# Reading the interface of a minibinder against an actinomycete Tat signal sequence protein

The starting design was a 65-residue minibinder that laid two helices against the strands and neighbouring loops of its target, an Actinomycetes protein annotated as a Tat (twin-arginine translocation) pathway signal sequence.

Target sequence: MGRFGRRGFFAASLGVAGIALSGCFRQAQTDPAAVADALRSAVTAMPEHLDGEVQFQDSFSAGTTIGGVLTLAGSSSYEVADSLHAVLETIIRTYVDQPGTDTAFVRVEGHPSGDAATRVLAADIIPAASGANVTTDDLAEFYGI

Starting binder sequence: QRRKKPNAAQRYFLEDQIRDIIANNPVGSDDFYRDLMDLYELFGAQWGLDKEEFIELVRDVLARQ

On the binder's first helix, A9, Y12 and D16 faced the target loop containing A116 and R119, while Q10, F13 and Q17 met the strands. The second helix set F43 and W47 against the strands and D38 beside another loop, at target S61.

All structures and changes in binding described here came from computation, not experiment. Each variant carried binder mutations made on the baseline, meaning the best design up to that point.

## Both helices against the strands

The first variant changed E to D at position 41 and F to S at position 43. E41 had grazed target Q57, and F43 had rested against target G67 and R107. Within the binder, these changes sharply decreased predicted affinity, and they were discarded. No reliable bound arrangement emerged. A glycine in a strand leaves room for a ring to lie flat, and serine probably could not fill that space, although D41 may have contributed.

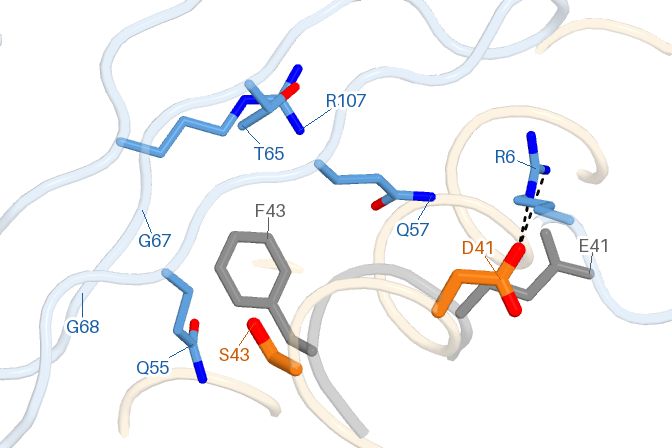
F to S at 43 and E to D at 41 near target Q57, G67 and R107, with old side chains gray, new ones orange and target residues blue. Here and below, any dashes link polar atoms that lie close in one sampled model; only those that persist from model to model count as bonds in the text.

Next came A to M at position 9, F to M at position 13 and Q to W at position 46. On the target, A9 had touched H111 and A116, F13 had covered V69 and E109, and Q46 had skimmed Q55 and Q57. Carrying these mutations, the design was predicted to bind far more weakly than the baseline. It could not be placed with confidence, perhaps because of added bulk at 9 or 46, or the missing ring at 13.

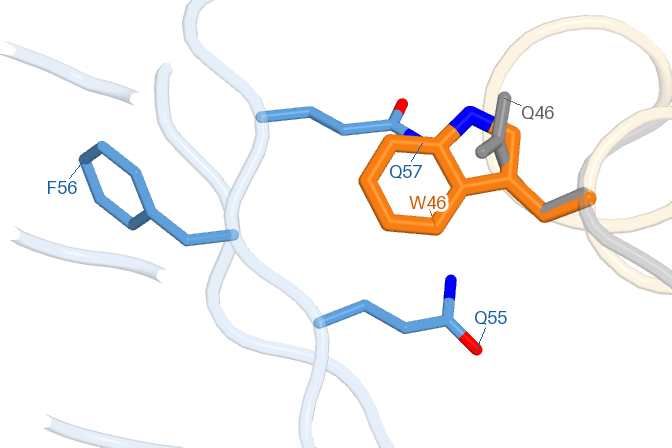
Q to W at 46 beside target Q55 and Q57, with the variant laid onto the earlier pose.

Another variant paired A to G at position 9 with F to M at position 13, altering the same contacts with target H111, A116, V69 and E109. Versus the baseline, it was computed to be much the weaker binder. Its placement was again uncertain. Losing the ring was a shared suspect, but glycine also removed a packing methyl group and may have loosened the helix.

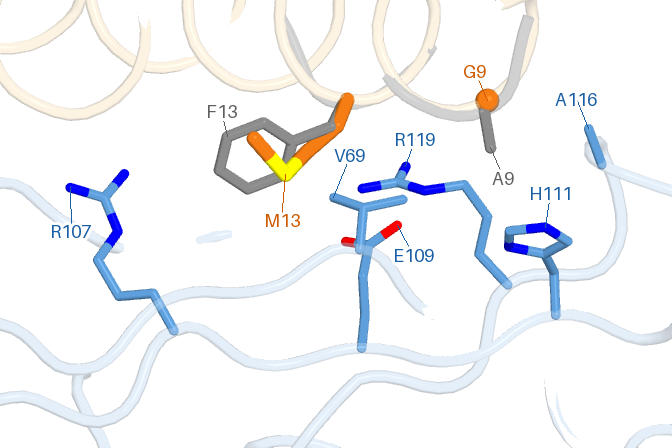
F to M at 13 and A to G at 9, overlaid on the earlier pose near target V69, E109, H111 and A116.

## The flanking loops and nearby charges

Y to V at position 12 came with R to S at position 34. Y12 had lain across target A116, A117 and R119, while R34 had only brushed target S61. The modelled interface after these mutations was plausibly less stable, so the starting design remained the baseline. V12 reached only target R119, binder A9 lost target A116, and binder L42 lost its backbone hydrogen bond to target Q57. Those wider losses may have mattered more than the ring itself.

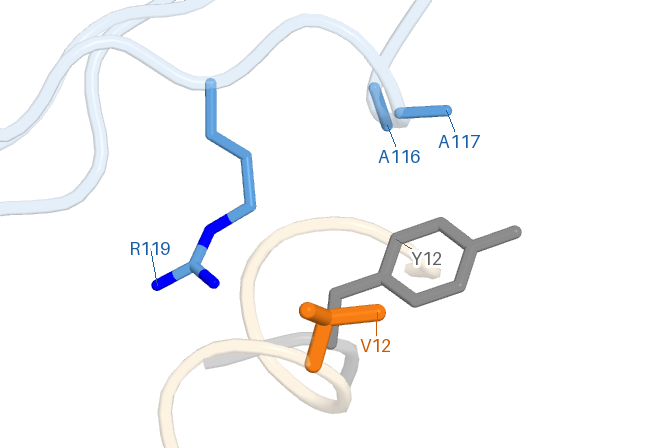
Y to V at 12 beside target A116, A117 and R119.

The next variant combined Y to A at position 12, D to E at position 20 and L to N at position 42. Y12 had covered the target's A116 loop, D20 had lacked a steady partner, and L42 had met target Q55, Q57, A62 and T65. The binder bearing these mutations was predicted to stick better than the baseline, and replaced it.

The binder shifted. E20 formed a salt bridge with target R107 and a hydrogen bond to target N133, N42 hydrogen-bonded to target Q55 and Q57, and A12 touched target R119. Binder N7 and A8 settled against target A116, which gained a backbone-to-backbone hydrogen bond with binder A9, while binder D38 lost its bond to target S61. A smaller residue at 12 plausibly let the helix approach the loop, and glutamate offered longer reach, but neither effect was isolated.

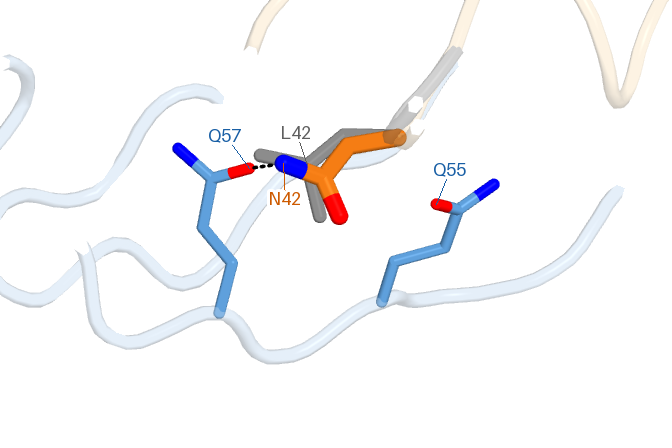
L to N at 42 near target Q55 and Q57, with the old binder laid onto the new pose.

A to G at position 12 was then joined by D to N at position 31. A12 had leaned on target R119, and D31 had made no lasting contact. Under these mutations, predicted affinity went up, and both were carried forward. N31 met target S61 and binder A8 gained target A117, though G12 hardly reached target R119. Extra room at one loop or a neutral amide at the other could have helped.

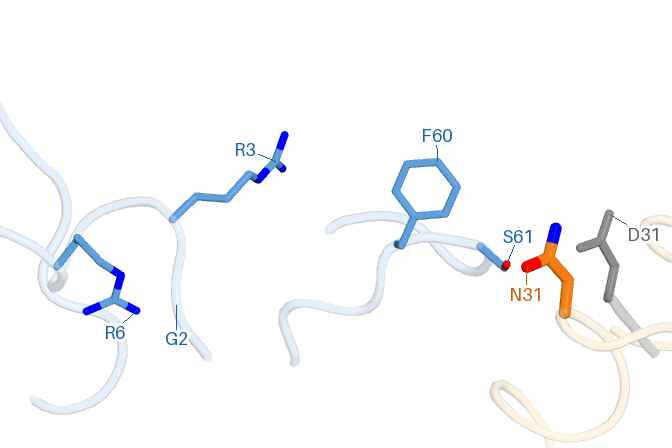
D to N at 31 near target F60 and S61.

A further variant changed A to D at position 9 and G to L at position 12. A9 had nestled among target H111, A116 and R119, with G12 just within reach of that arginine. The changes greatly decreased the binder's computed affinity. No convincing complex formed. Burying a carboxylate is costly, and leucine may have crowded the loop, so either could have disrupted the close fit.

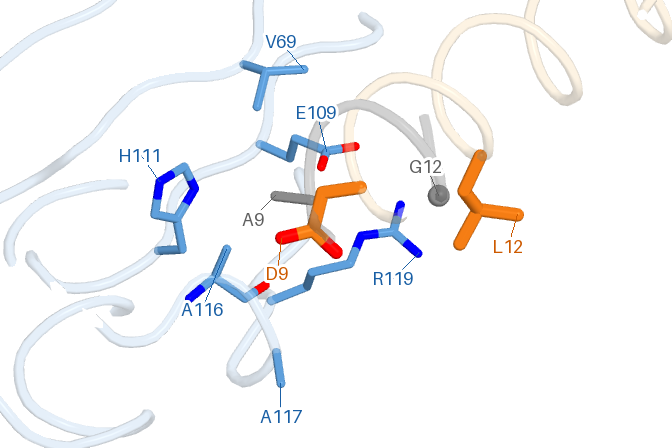
A to D at 9 and G to L at 12 near target H111, A116 and R119.

D to A at position 16, E to R at position 20 and D to E at position 35 followed. D16 and E20 had formed salt bridges with target R119 and R107 respectively, and D35 had touched target S61 and A62. Carrying all three, the design was expected to be a far weaker binder than the baseline. Its position was unresolved. Removing the acids that faced target arginines, while adding a positive charge, probably spoiled the electrostatic match, though E35 was also a suspect.

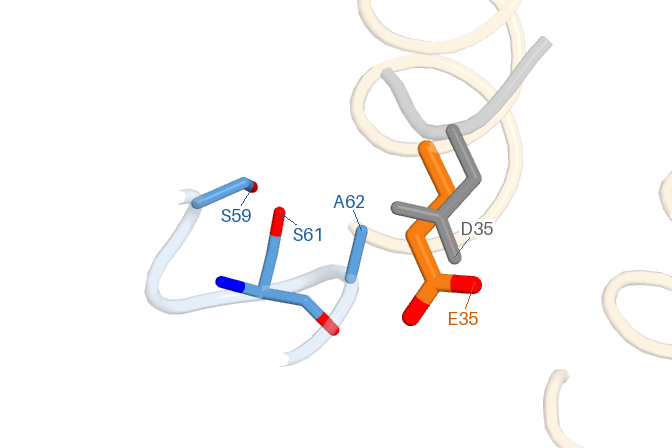
D to E at 35 beside target S59, S61 and A62.

N to D at position 31 accompanied D to E at position 38. N31 had contacted target S61, and D38 had hydrogen-bonded to target S59. Versus the baseline, this variant was predicted to be about equally good, and it was not adopted. E38 kept the hydrogen bond while D31 lost its contact, suggesting that the touch at 31 counted for little.

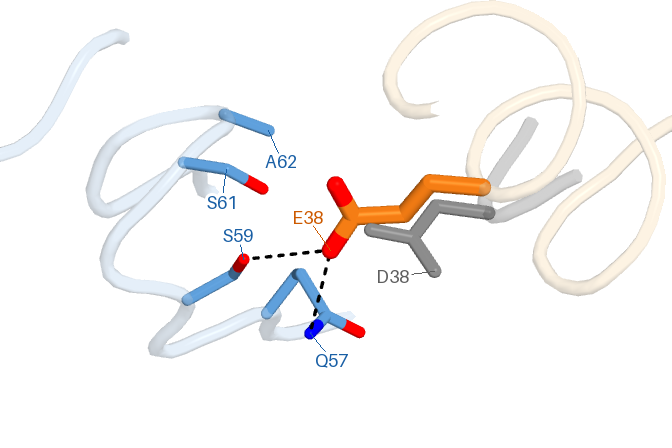
D to E at 38 near target S59 and S61.

## The strand surface around target Q55, G67 and V69

One variant combined F to L at position 13, N to G at position 42 and F to W at position 43. On the target, F13 had covered V69, R107 and E109, N42 had met Q55 and Q57, and F43 had lain against Q55 and G67. The computed interface afterwards was plausibly far less stable. No dependable pose was found. Leucine may have covered too little, glycine may have weakened the helix, or tryptophan may have been too large.

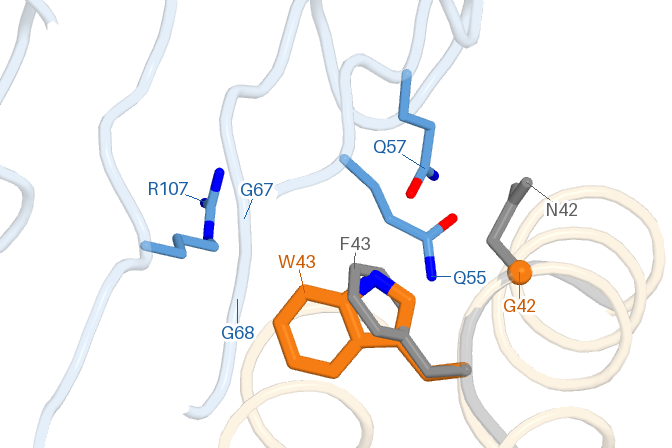
F to W at 43 and N to G at 42, overlaid on the earlier pose near target Q55, Q57 and G67.

A to D at position 9 returned alongside R to F at position 34 and N to H at position 42. A9 had fitted against the target's A116 loop, R34 had grazed target S61, and N42 had made a backbone hydrogen bond to target Q55. The binder bearing these mutations was predicted to stick far worse than the baseline. It found no clear seat. Both variants containing D9 fared this way, hinting that charge was unwelcome there, though neither tested it alone.

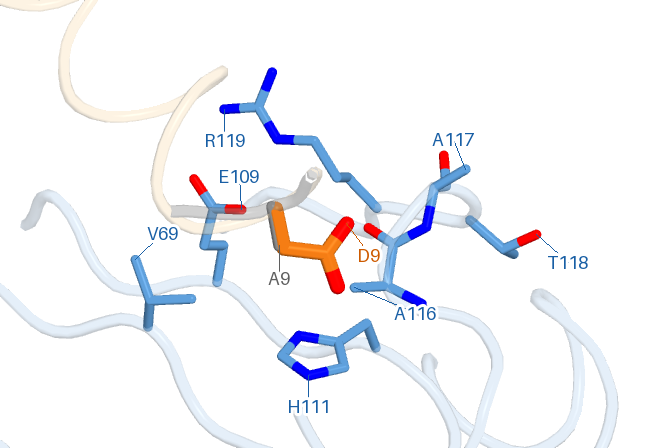
A to D at 9, overlaid on the earlier pose near target H111, A116 and R119.

Next were Q to V at position 10, Q to R at position 46 and W to I at position 47. Q10 and W47 had both pressed on target V69, and Q46 had hydrogen-bonded to target Q55. Under these mutations, modelled affinity went down steeply. V10 still touched target V69, but I47 merely brushed target Q55, and R46 bonded to target Q57. Binder F43 traded target G67 for V69, and the backbone bond of binder N42 moved from target Q55 to Q57. Losing the broad tryptophan ring or the Q46 bond may have let the helix slip.

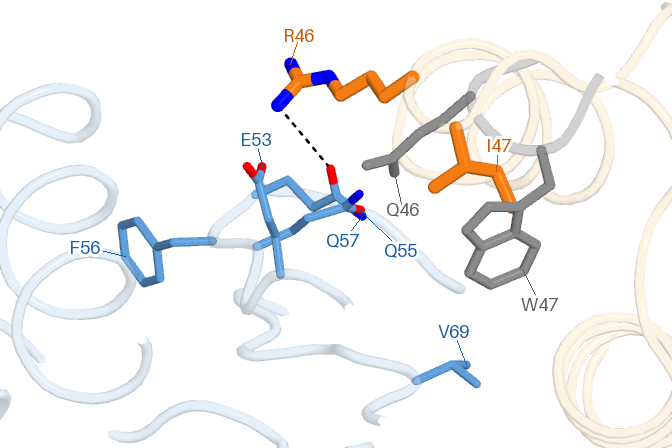
Q to R at 46 and W to I at 47 near target Q55, Q57 and V69.

N to H at position 24 came with N to L at position 42 and F to Y at position 43. N24 had lacked a steady contact, N42 had engaged target Q55 and Q57, and F43 had covered target Q55 and G67. Within the binder, these changes increased predicted affinity, making this the new baseline.

Y43 kept the same partners, L42 rested on target Q57 without the backbone bond to target Q55, and H24 remained unengaged. Binder E20 lost its salt bridge, and binder D38 its hydrogen bond. These contacts did not explain the gain, although leucine generally suits a helix better than asparagine.

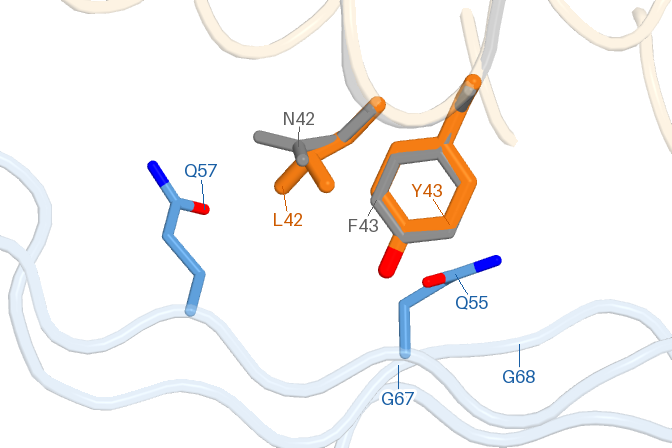
F to Y at 43 and N to L at 42 beside target Q55, Q57 and G67.

## Polar contacts around the packed centre

Q to K at position 17, D to A at position 35 and Q to D at position 46 replaced residues that had hydrogen-bonded to target R107, S61 and Q55 respectively. Carrying them, the binder was predicted to be much weaker than the baseline. No trustworthy arrangement emerged. Lysine may have repelled the arginine, alanine offered no side-chain hydrogen bond, and aspartate may have been too short.

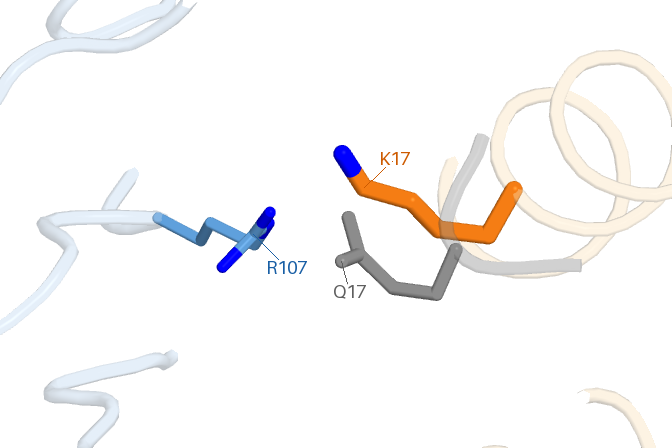
Q to K at 17 beside target R107.

Another variant made G to A at position 12, E to Q at position 15 and K to R at position 51. Only G12 had approached the target, lightly touching its R119. Versus the baseline, this was computed to be a roughly equal binder, and the baseline stayed. A12 packed against that arginine while Q15 and R51 made no steady contact, suggesting that either small residue suited position 12.

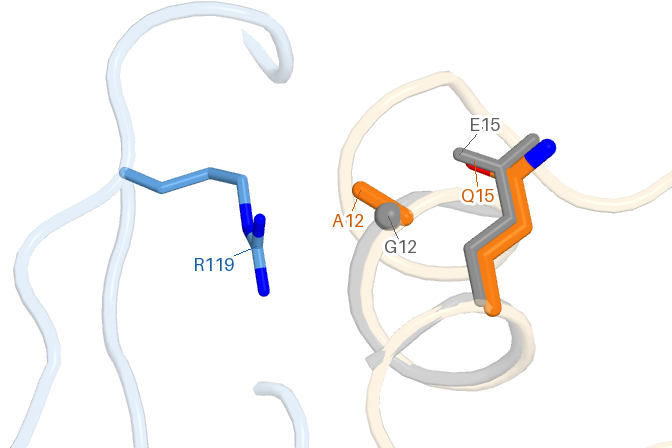
G to A at 12 and E to Q at 15 near target R119.

G to A at position 12 was also tried with D to R at position 38 and Y to E at position 43. G12 had skimmed target R119, D38 had grazed target Q57 and S59, and Y43 had covered target Q55 and G67. The modelled interface was plausibly much less stable afterwards. The binder had no well-defined placement. Since A12 had been tolerated, the likelier causes were charge replacing the ring at 43 or the charge reversal at 38.

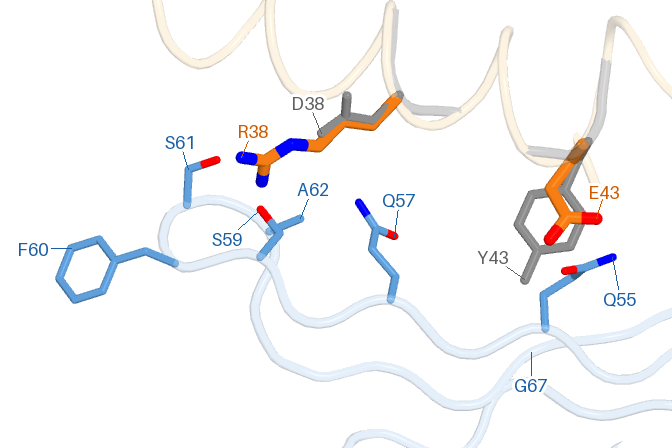
Y to E at 43 and D to R at 38, overlaid on the earlier pose near target Q55, Q57, S59 and G67.

E to V at position 20 was paired with L to I at position 62. By now E20 only brushed target R107 and N133, and L62 had no regular partner. The binder bearing the pair was expected to stick about as well as the baseline, which was retained. V20 packed against target R107, and binder I21, H24 and N25 reached target F60, A62 and S61 respectively. The acid at 20 therefore seemed dispensable, and extra contacts brought no evident gain.

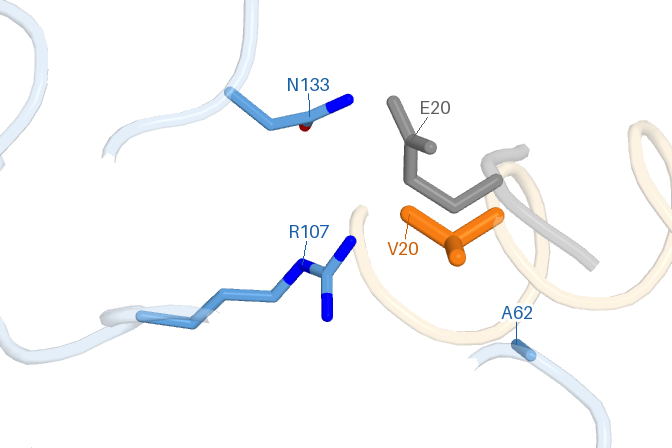
E to V at 20 near target A62, R107 and N133.

E to M at position 20 came with D to E at position 35 and Y to I at position 43. E20 had skimmed target R107 and N133, D35 had hydrogen-bonded to target S61, and Y43 had rested on target Q55 and G67. Under these mutations, predicted affinity fell sharply. The complex could not be modelled confidently. Branched isoleucine was probably a poor substitute for a flat ring, and the longer acid at 35 may have fitted the loop badly.

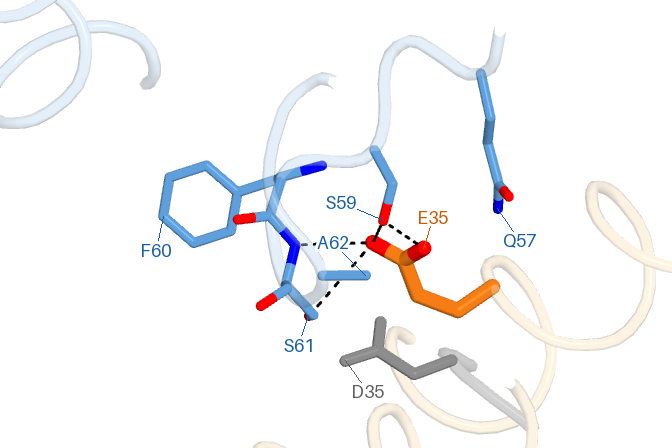
D to E at 35 near target S59, S61 and A62.

## The interface as a whole

The best design was the baseline established by H24, L42 and Y43. It had a confidently modelled interface and was predicted to bind far better than the start. It carried Y to G at position 12, D to E at 20, N to H at 24, D to N at 31 and F to Y at 43, with position 42 back at leucine.

Final binder sequence: QRRKKPNAAQRGFLEDQIREIIAHNPVGSDNFYRDLMDLYELYGAQWGLDKEEFIELVRDVLARQ

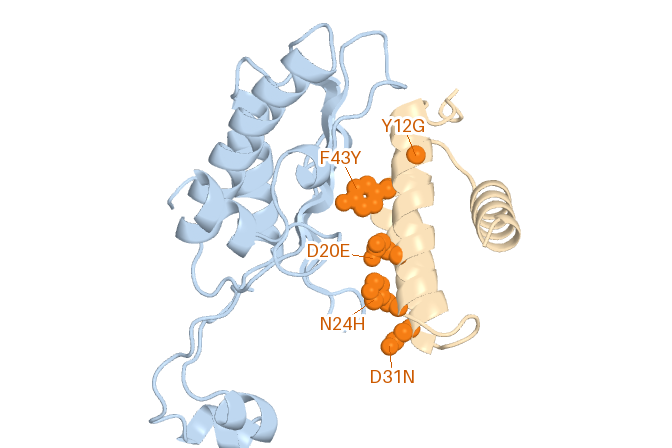
The whole final complex, with the target pale blue, the binder pale orange and side chains that differ from the start as orange spheres.

Because mutations always came in groups, preferences at single positions remained inferences. The predictions favored aromatic binder residues over the target's strands: F13 on V69, R107 and E109, tyrosine or phenylalanine at 43 on Q55 and G67, and W47 on V69. Beside the target's A116 loop they favored small residues, alanine at 9 and glycine or alanine at 12. Around this centre they favored polar partners, with binder D16, Q17, D35 and Q46 meeting target R119, R107, S61 and Q55 respectively.

Binder positions 15, 20, 31, 51 and 62 tolerated some change. The predictions disfavored combinations that removed the central rings, put tryptophan at 43, brought bulk or charge to 9, altered D35 or Q46, or aimed positive side chains at target R107.